Client: The target is prephenate dehydrogenase from Celerinatantimonas: MNQEKVIEQLKINIKAIYHKAVDADKVISAQQADGLGQFDKIFVNDSPFSTEADHFLPYVEELANDLLRLQQCEDEQDFKKVLETLVVKIELAHKTLASFKQLLG

The starting binder is a nanobody, numbered sequentially: QVQLVESGGGLVQPGGSLRLSCAASRSPFEDWLIGWYRQAPGKERESVASHGGIYYIKYADSVKGRFTISRDNAKNTVYLQMNSLKPEDTAVYYCTTFDLETLEASWGQGTQVTVSS

The two are predicted to dock like this:
């Protein structure tokens, strides 16, 4: 497994998620200021994220934390374990942000 | 390049407390994940606590309920309050920042924490 290529692909994905999350969070914050905010949490059901928040940015922070942890892994089995969970989180984040954008309009 | 300077390490008895500080050379922190890692001799470096902006805080299971991370954005400083210290907490503790936009990390040089009778 080429860990350097894997890390670079993860960075590309998380950067994209970050930019989409910043945009989404601006909308969420504006809705809350107008008294329209009804989001308690971005994910209402079980998710692979340990974070529970009403904005996307904390979930991006979790992804970034996982990426940093992945880069600290010296054992290949630990690397694979962290990677598998991180990939699932990234896929869910992409899907959820795409659905959120579609809901807006 | 952000420079990080840790302080507050030392020798303490089991059950004791220490407060680590980490000062960053520049601000703002709002887009940065800030945290603490530790490395004991012969072990991999491990995450201890992380603090994002307002919402994200994460602790290693081994320190939950005993350690508290906080940040003071006005002072560009992150803190780690360590209570009920155990010998297994003995390690070099590193402060880190992780820029969410670039996904680049900066590391301090570390501060030694030794928990021993």
């Amino acid at each position: 497994m080429n860990q350097e290529k894997v890390i670079e692909q993860l960075k590309i994905n998380i950067k994209a998620i970050y930019h989409k999350a910043v945009d989404a969070d601006k909308v969420i914050s504006a809705q809350q200021a107008d008294g329209l905010g009804q989001f308690d949490k971005i994910f209402v059901n079980d998710s692979p994220f340990s974070t529970e928040a009403d904005h996307f940015l904390p979930y991006v922070e979790e992804l970034a934390n996982d990426l940093l942890r992945l880069q600290q892994c010296e054992d290949e089995q630990d690397f694979k374990k962290v990677l598998e969970t991180l990939v699932v989180k990234i896929e869910l984040a992409h899907k959820t942000l795409a659905s959120f954008k579609q809901l807006l309009g | 390049q952000v420079q990080l300077v840790e302080s507050g390490g030392g020798l303490v008895q089991p059950g004791g407390s220490l407060r680590l500080s980490c000062a960053a050379s520049r601000s703002p922190f709002e887009d940065w994940l800030i945290g603490w890692y530790r490395q004991a001799p012969g072990k991999e470096r491990e995450s201890v606590a992380s603090h994002g902006g307002i919402y994200y805080i994460k602790y290693a299971d081994s320190v939950k309920g005993r350690f508290t991370i906080s940040r003071d954005n006005a002072k560009n400083t992150v803190y780690l309050q360590m209570n009920s210290l155990k010998p297994e907490d003995t390690a070099v503790y590193y402060c880190t920042t992780f820029d969410l936009e670039t996904l680049e990390a900066s590391w301090g040089q570390g501060t030694q924490v030794t928990v021993s009778s």

Consultant: All structures and binding effects here are computed estimates that experiments would have to confirm.

Client: The first step is G53S. In the binder's CDR2, Gly53 hydrogen-bonds through its backbone to the target's Glu61. What happens to the bound state?

Consultant: It is predicted to be stabilised, so this design becomes the parent. Serine keeps the backbone bond and adds a side-chain bond to Glu61. That may help, as may replacing a flexible glycine.

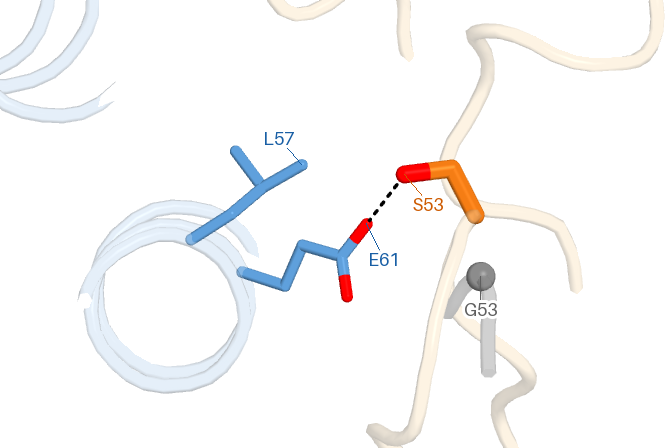
G53S beside target Leu57 and Glu61, with the old side chain gray, the new one orange and target residues blue. In every panel, a dashed line is a polar contact in that particular model; the text counts only contacts that most of the models share.

Client: Take S50H+L103E+E104Y. Binder Ser50 hydrogen-bonds to target Asn65. In CDR3, Leu103 packs against target Lys11, Ile14, Lys15 and Leu67, while Glu104 forms a salt bridge with Lys11. How would engagement change?

Consultant: Predicted engagement weakens. His50 still bonds to Asn65, but Glu103 reaches only the two lysines and Tyr104 finds no lasting contact. Losing both hydrophobic packing and the salt bridge is the likely cost.

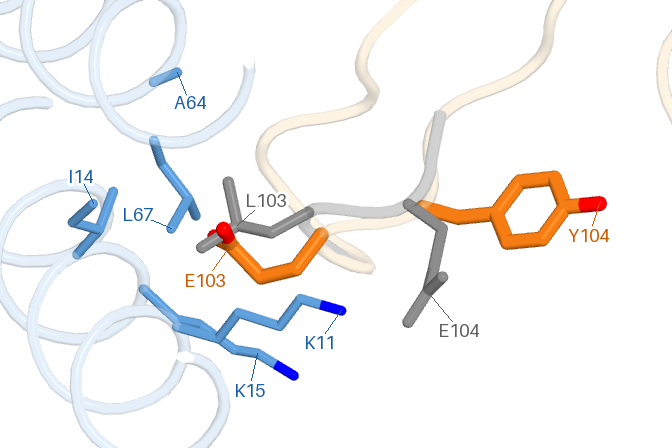
L103E and E104Y near target Lys11, Ile14, Lys15 and Leu67.

Client: In S53D+Y56T+E101L, binder Ser53 starts out bonded to target Glu61. Tyr56 covers target Pro58, Glu61, Glu62 and Asn65, bonding to the last, and Glu101 rests on target Tyr18. Is the effect on affinity positive, negative or null?

Consultant: Strongly negative, as predicted. Leu101 stays on Tyr18, but Thr56 offers only a bond to Glu61, which Asp53 hardly reaches. Losing the ring and putting an acid near glutamate probably both hurt.

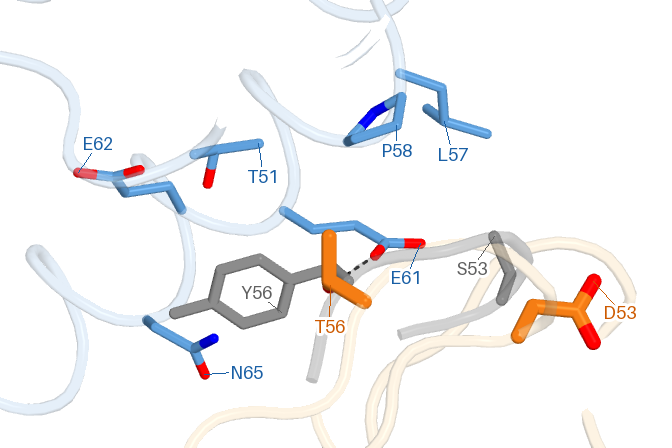
Y56T and S53D near target Pro58, Glu61, Glu62 and Asn65.

Client: L33P replaces a CDR1 leucine lying against target Ala64 and Asn65. How would you characterise the impact on the bound state?

Consultant: It is predicted to be greatly destabilised, with no reliable binding arrangement. Proline lacks a backbone NH and restricts the chain, so it may distort the binder itself.

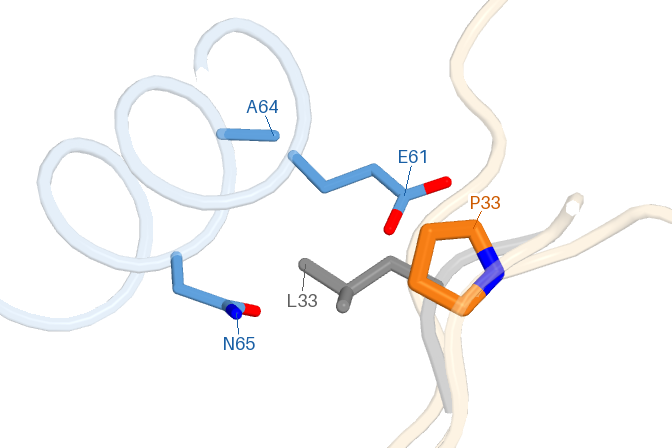
L33P near target Glu61, Ala64 and Asn65.

Client: What does I54L+L100I+E101G do to engagement? Binder Ile54 touches target Leu57, while Leu100 and Glu101 both lean on target Tyr18.

Consultant: It weakens the modelled engagement. Ile100 holds Tyr18 and adds target Glu61, but Leu54 leaves Leu57 and Gly101 only brushes the surface. Those losses may outweigh the gain.

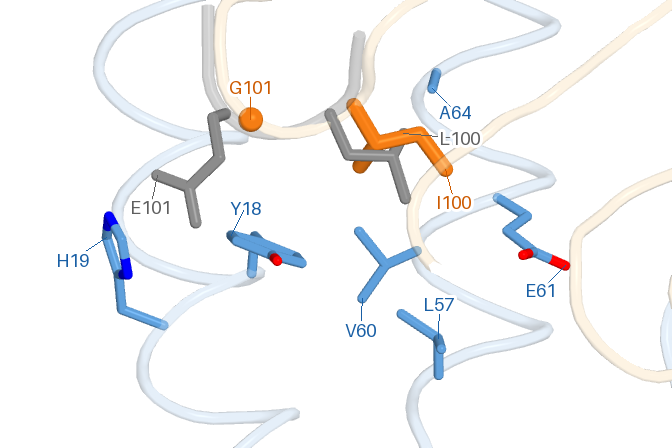
L100I and E101G near target Tyr18, His19 and Glu61.

Client: Next is Y55G+T102S+L103Y. Binder Tyr55 sits on target Pro58, Thr102 grazes target Lys15, and Leu103 occupies the target patch around Ile14 and Leu67. Which way does affinity go?

Consultant: Sharply down, in the prediction. Gly55 gives up Pro58, Ser102 has no stable partner, and Tyr103 touches only target Lys11 and Lys15. Binder Glu104 also loses its salt bridge. Weakening two separate patches probably explains the drop.

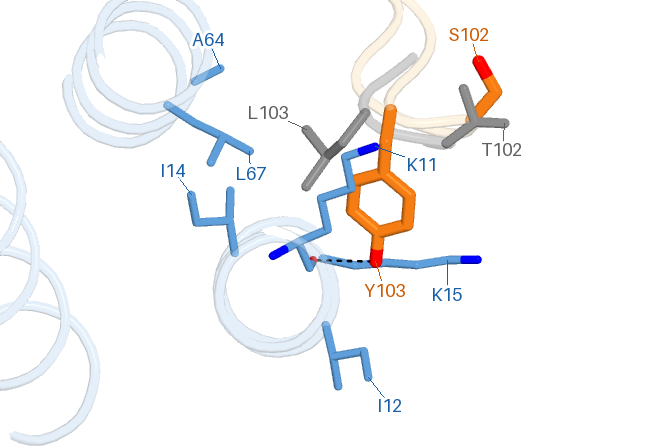
L103Y and T102S near target Lys11, Ile14, Lys15 and Leu67.

Client: S53A removes the binder hydroxyl that bonds to target Glu61. How does the bound state respond?

Consultant: It is essentially unaltered in the model, and the parent keeps serine. The backbone bond survives, and binder Tyr55 gains a bond to target Asp54. The hydroxyl appears dispensable.

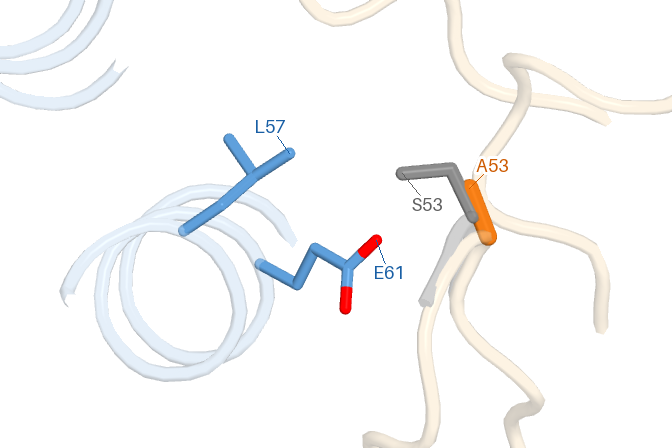
S53A beside target Leu57 and Glu61.

Client: Consider S50Q+L103D+E104K. In the binder, Ser50 bonds to target Asn65, Leu103 meets the target's Ile14 patch, and Glu104 pairs with target Lys11. How would engagement change?

Consultant: It is expected to weaken greatly, and no trustworthy complex emerges. Plausibly, Lys104 repels Lys11 and aspartate suits the hydrophobic patch poorly, though the three effects cannot be separated.

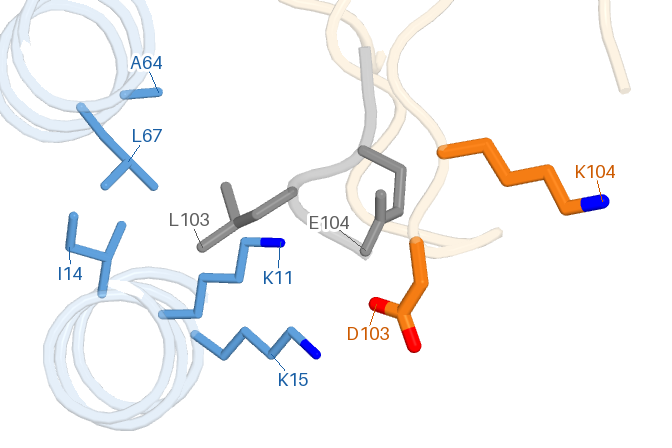
L103D and E104K, laid onto the parent's pose, near target Lys11, Ile14 and Lys15.

Client: G52L changes a CDR2 glycine that only skims target Glu61. Is the effect on affinity positive, negative or null?

Consultant: The predicted effect is strongly negative, with the binder's placement left uncertain. So slight a contact does not explain this. The loop may need glycine's backbone freedom or lack room for leucine.

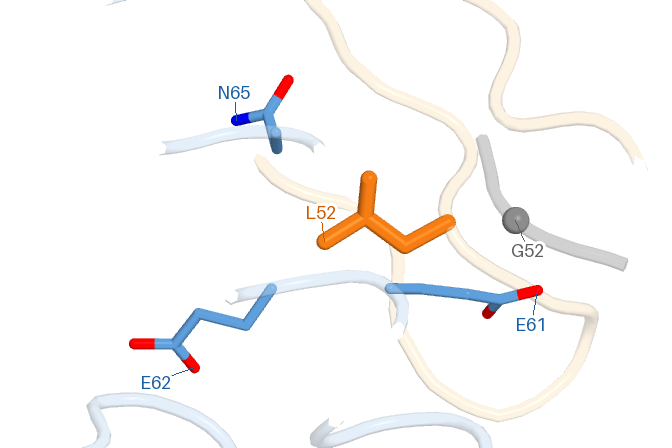
G52L, overlaid on the parent's pose, near target Glu61, Glu62 and Asn65.

Client: I54V shortens the binder side chain resting on target Leu57. What is the impact on the bound state?

Consultant: It is computed to be about as stable, and isoleucine stays. Valine makes only glancing contact with target Leu57 and Glu61, suggesting that this packing contributes little.

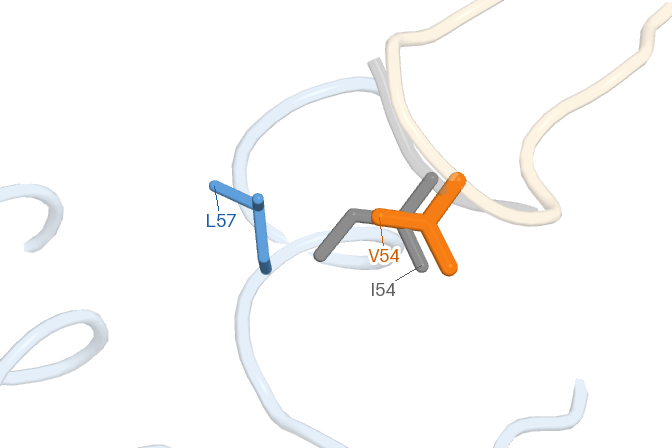
I54V beside target Leu57.

Client: S53H puts a ring where the binder's serine bonds twice to target Glu61. How would that change engagement?

Consultant: It leaves predicted engagement roughly unchanged, so serine remains. His53 keeps the backbone bond and takes over target Leu57 from binder Ile54. Serine, alanine and histidine perform alike, so their advantage over glycine may lie in steadying the backbone.

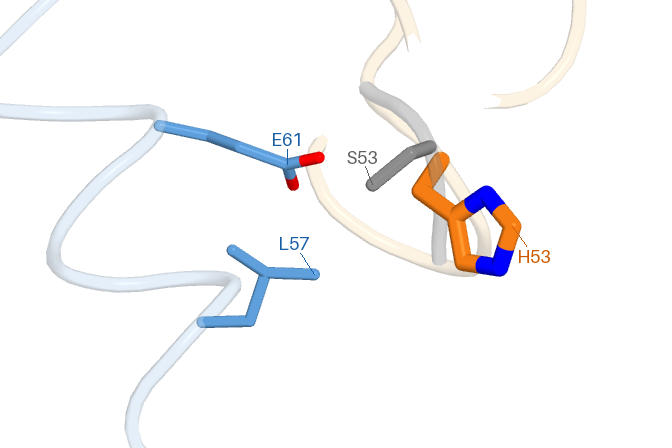
S53H beside target Leu57 and Glu61.

Client: Y56G removes the binder ring spanning target Pro58, Glu61, Glu62 and Asn65. What is the effect on affinity?

Consultant: Negative, by prediction. Gly56 holds no contact, and binder Ser50 loses its bond to Asn65. Binder Lys58 gains a bond to target Thr51 and a salt bridge with Glu62, but these apparently cannot replace the ring's broad packing.

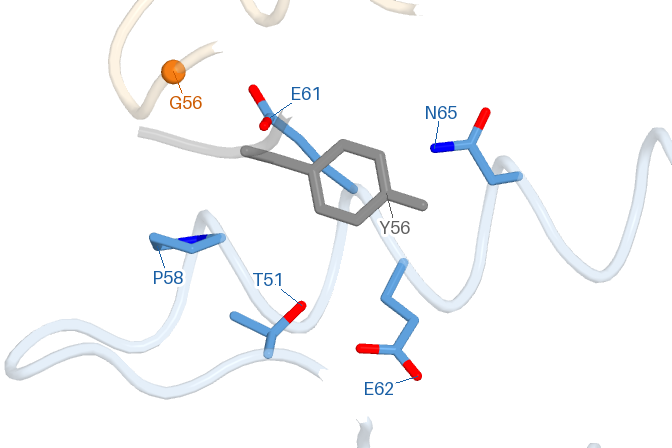
Y56G near target Thr51, Pro58, Glu61, Glu62 and Asn65.

Client: Now L33F+S50W+L103R. Binder Leu33 packs on target Ala64 and Asn65, Ser50 bonds to Asn65, and Leu103 lies among target Lys11, Ile14, Lys15 and Leu67. How does the bound state fare?

Consultant: It is predicted to be severely destabilised, with no dependable docked structure. Two large rings may crowd the helix at Asn65, and arginine would bring positive charge near two lysines.

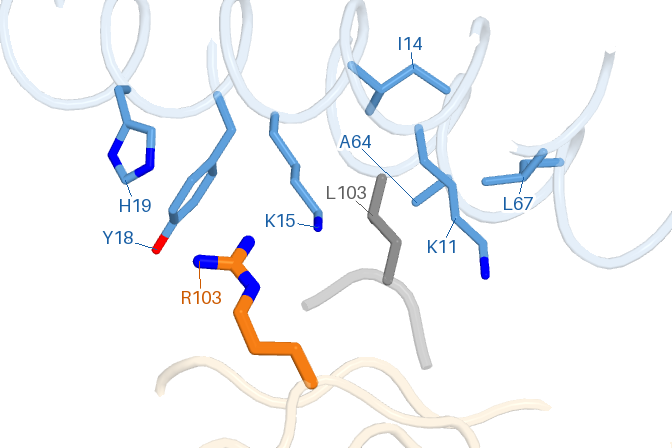
L103R, placed on the parent's pose, near target Lys11, Ile14, Lys15 and Leu67.

Client: L103M alone replaces that same binder leucine on target Lys11, Ile14, Lys15 and Leu67. What happens to engagement?

Consultant: Predicted engagement strengthens, making this the new parent. Methionine keeps all those contacts except Leu67, and binder Glu101 gains a backbone bond to Lys15. A flexible, nonpolar chain may fit better between isoleucine and the lysines' hydrocarbon stems.

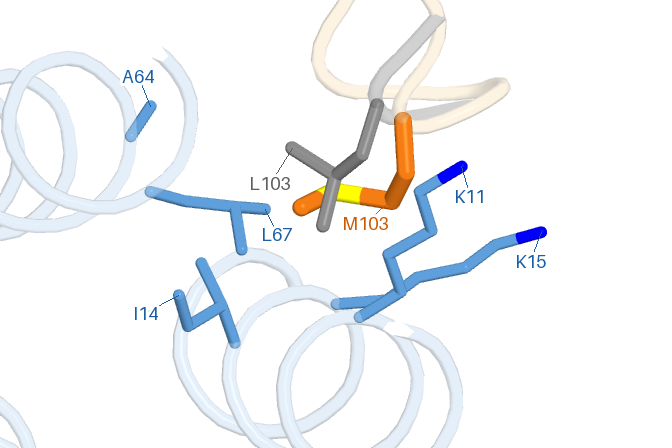
L103M near target Lys11, Ile14, Lys15 and Leu67.

Client: L100F enlarges a CDR3 residue that touches target Tyr18. Is the effect on affinity positive, negative or null?

Consultant: About null in the prediction, so leucine stays. Phe100 additionally reaches target Val60, Glu61 and Ala64. However, binder Tyr37 loses packing on target Leu68, and Tyr37 and Glu44 each lose a bond to the target's backbone. The gains and losses seem to cancel.

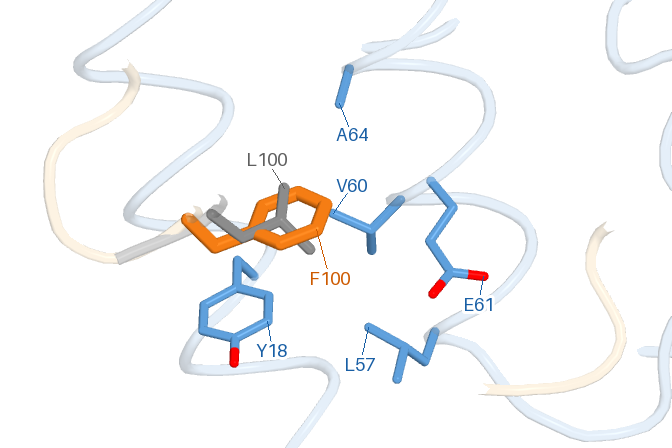
L100F near target Tyr18, Val60, Glu61 and Ala64.

Client: In S50G+K58A+F98I, binder Ser50 begins bonded to target Asn65, Lys58 barely reaches the target, and Phe98 lies on target Ala64 and Leu67. How is the bound state affected?

Consultant: It is predicted to be stabilised, and all three substitutions enter the parent. Gly50 and Ala58 have no persistent contacts, while Ile98 packs on Ala64 and target Leu68. Binder Tyr56 loses its bond to Asn65, but framework Tyr37 now bonds to that residue's side chain and backbone. Smaller side chains may let the target helix settle against the framework, though no single substitution can be credited.

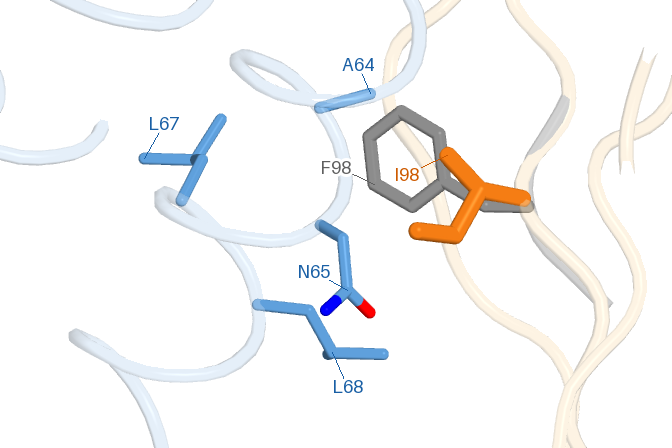
F98I near target Ala64, Asn65, Leu67 and Leu68.

Client: What would Y56D+I98L+T102V do to engagement? Binder Tyr56 covers target Pro58, Glu61 and Glu62, Ile98 meets target Ala64 and Leu68, and Thr102 brushes target Lys11 and Lys15.

Consultant: Modelled engagement weakens greatly. Leu98 keeps the same partners and Val102 remains marginal. Asp56 retains Pro58 but brings negative charge close to Glu61, and binder Tyr37 loses its bonds to target Asn65 and Arg69. Repulsion and the lost bonds are the likely causes.

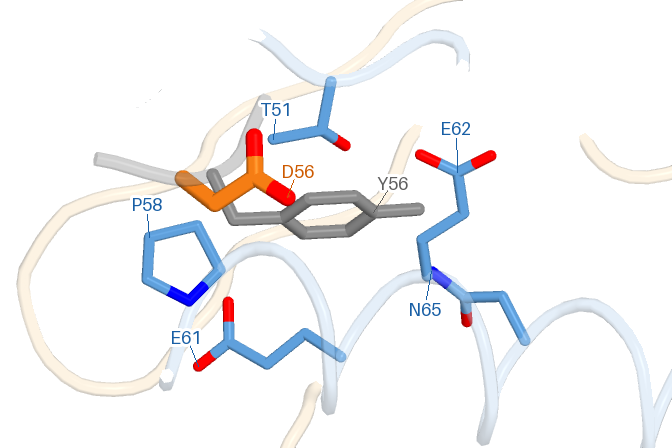
Y56D near target Pro58, Glu61 and Glu62.

Client: Take Y55W+Y56Q+L100I. Binder Tyr55 touches target His55 and Pro58, Tyr56 spans target Pro58, Glu61 and Glu62, and Leu100 meets target Tyr18. What is the effect on affinity?

Consultant: The computed effect is negative. Ile100 adds target Val60 and Glu61, but Trp55 makes no lasting contact, Gln56 keeps only Pro58, and binder Tyr37 lets go of target Asn65. Reduced CDR2 packing probably contributes.

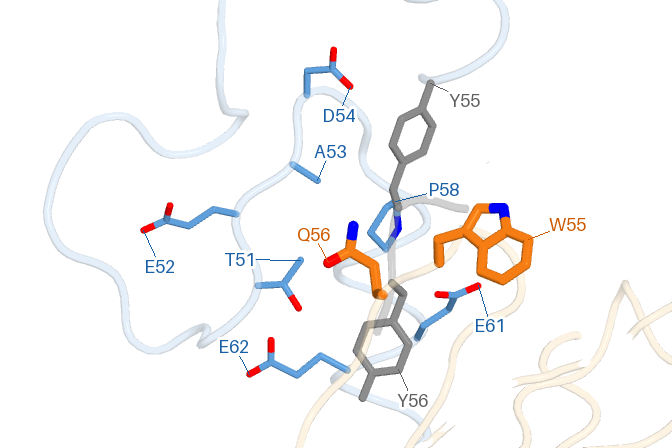
Y56Q and Y55W near target Asp54, Pro58, Glu61 and Glu62.

Client: Which design comes out best overall?

Consultant: The one carrying S50G+G53S+K58A+F98I+L103M, which is predicted to bind far better than the start, with a confidently modelled interface. Its sequence is: QVQLVESGGGLVQPGGSLRLSCAASRSPFEDWLIGWYRQAPGKERESVAGHGSIYYIAYADSVKGRFTISRDNAKNTVYLQMNSLKPEDTAVYYCTTIDLETMEASWGQGTQVTVSS

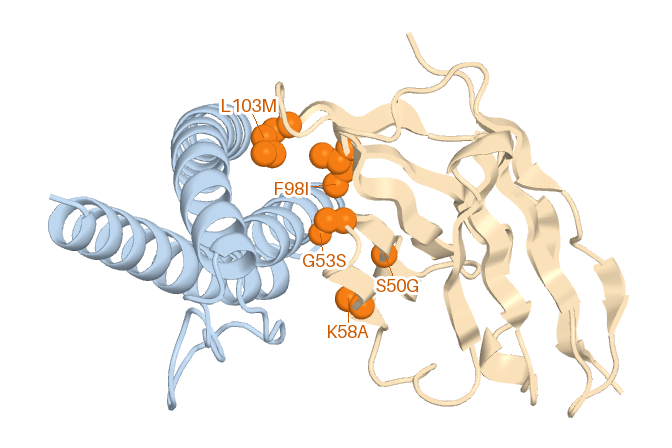
The final complex, with the target pale blue, the binder pale orange and side chains that differ from the start as orange spheres.

Client: What does this target want from a binder?

Consultant: The predictions favor broad packing along its helices, supported by a few polar bonds. In CDR3, they favor a flexible nonpolar residue at 103, with methionine the best tried, against target Lys11, Ile14, Ala64 and Leu67. Beside it, binder Glu104 pairs with Lys11. Leucine or phenylalanine at 100 covers target Tyr18, and isoleucine at 98, alongside Gly50 and Ala58, suits target Ala64 and Leu68.

In CDR2, they favor tyrosines at 55 and 56 around target Pro58, with the clearest evidence for 56, and a backbone bond from 53 to target Glu61. The framework contributes too: Tyr37 bonds to target Asn65 and Arg69, and Trp107 packs on target Leu68 and Gln72.

The predictions disfavor proline at binder position 33, leucine in place of Gly52, and removing the ring at 56. On evidence from combined substitutions only, they also argue against acids near target Glu61, bulky residues at binder position 50, charged or aromatic residues at 103, and giving up the negative charge at 104.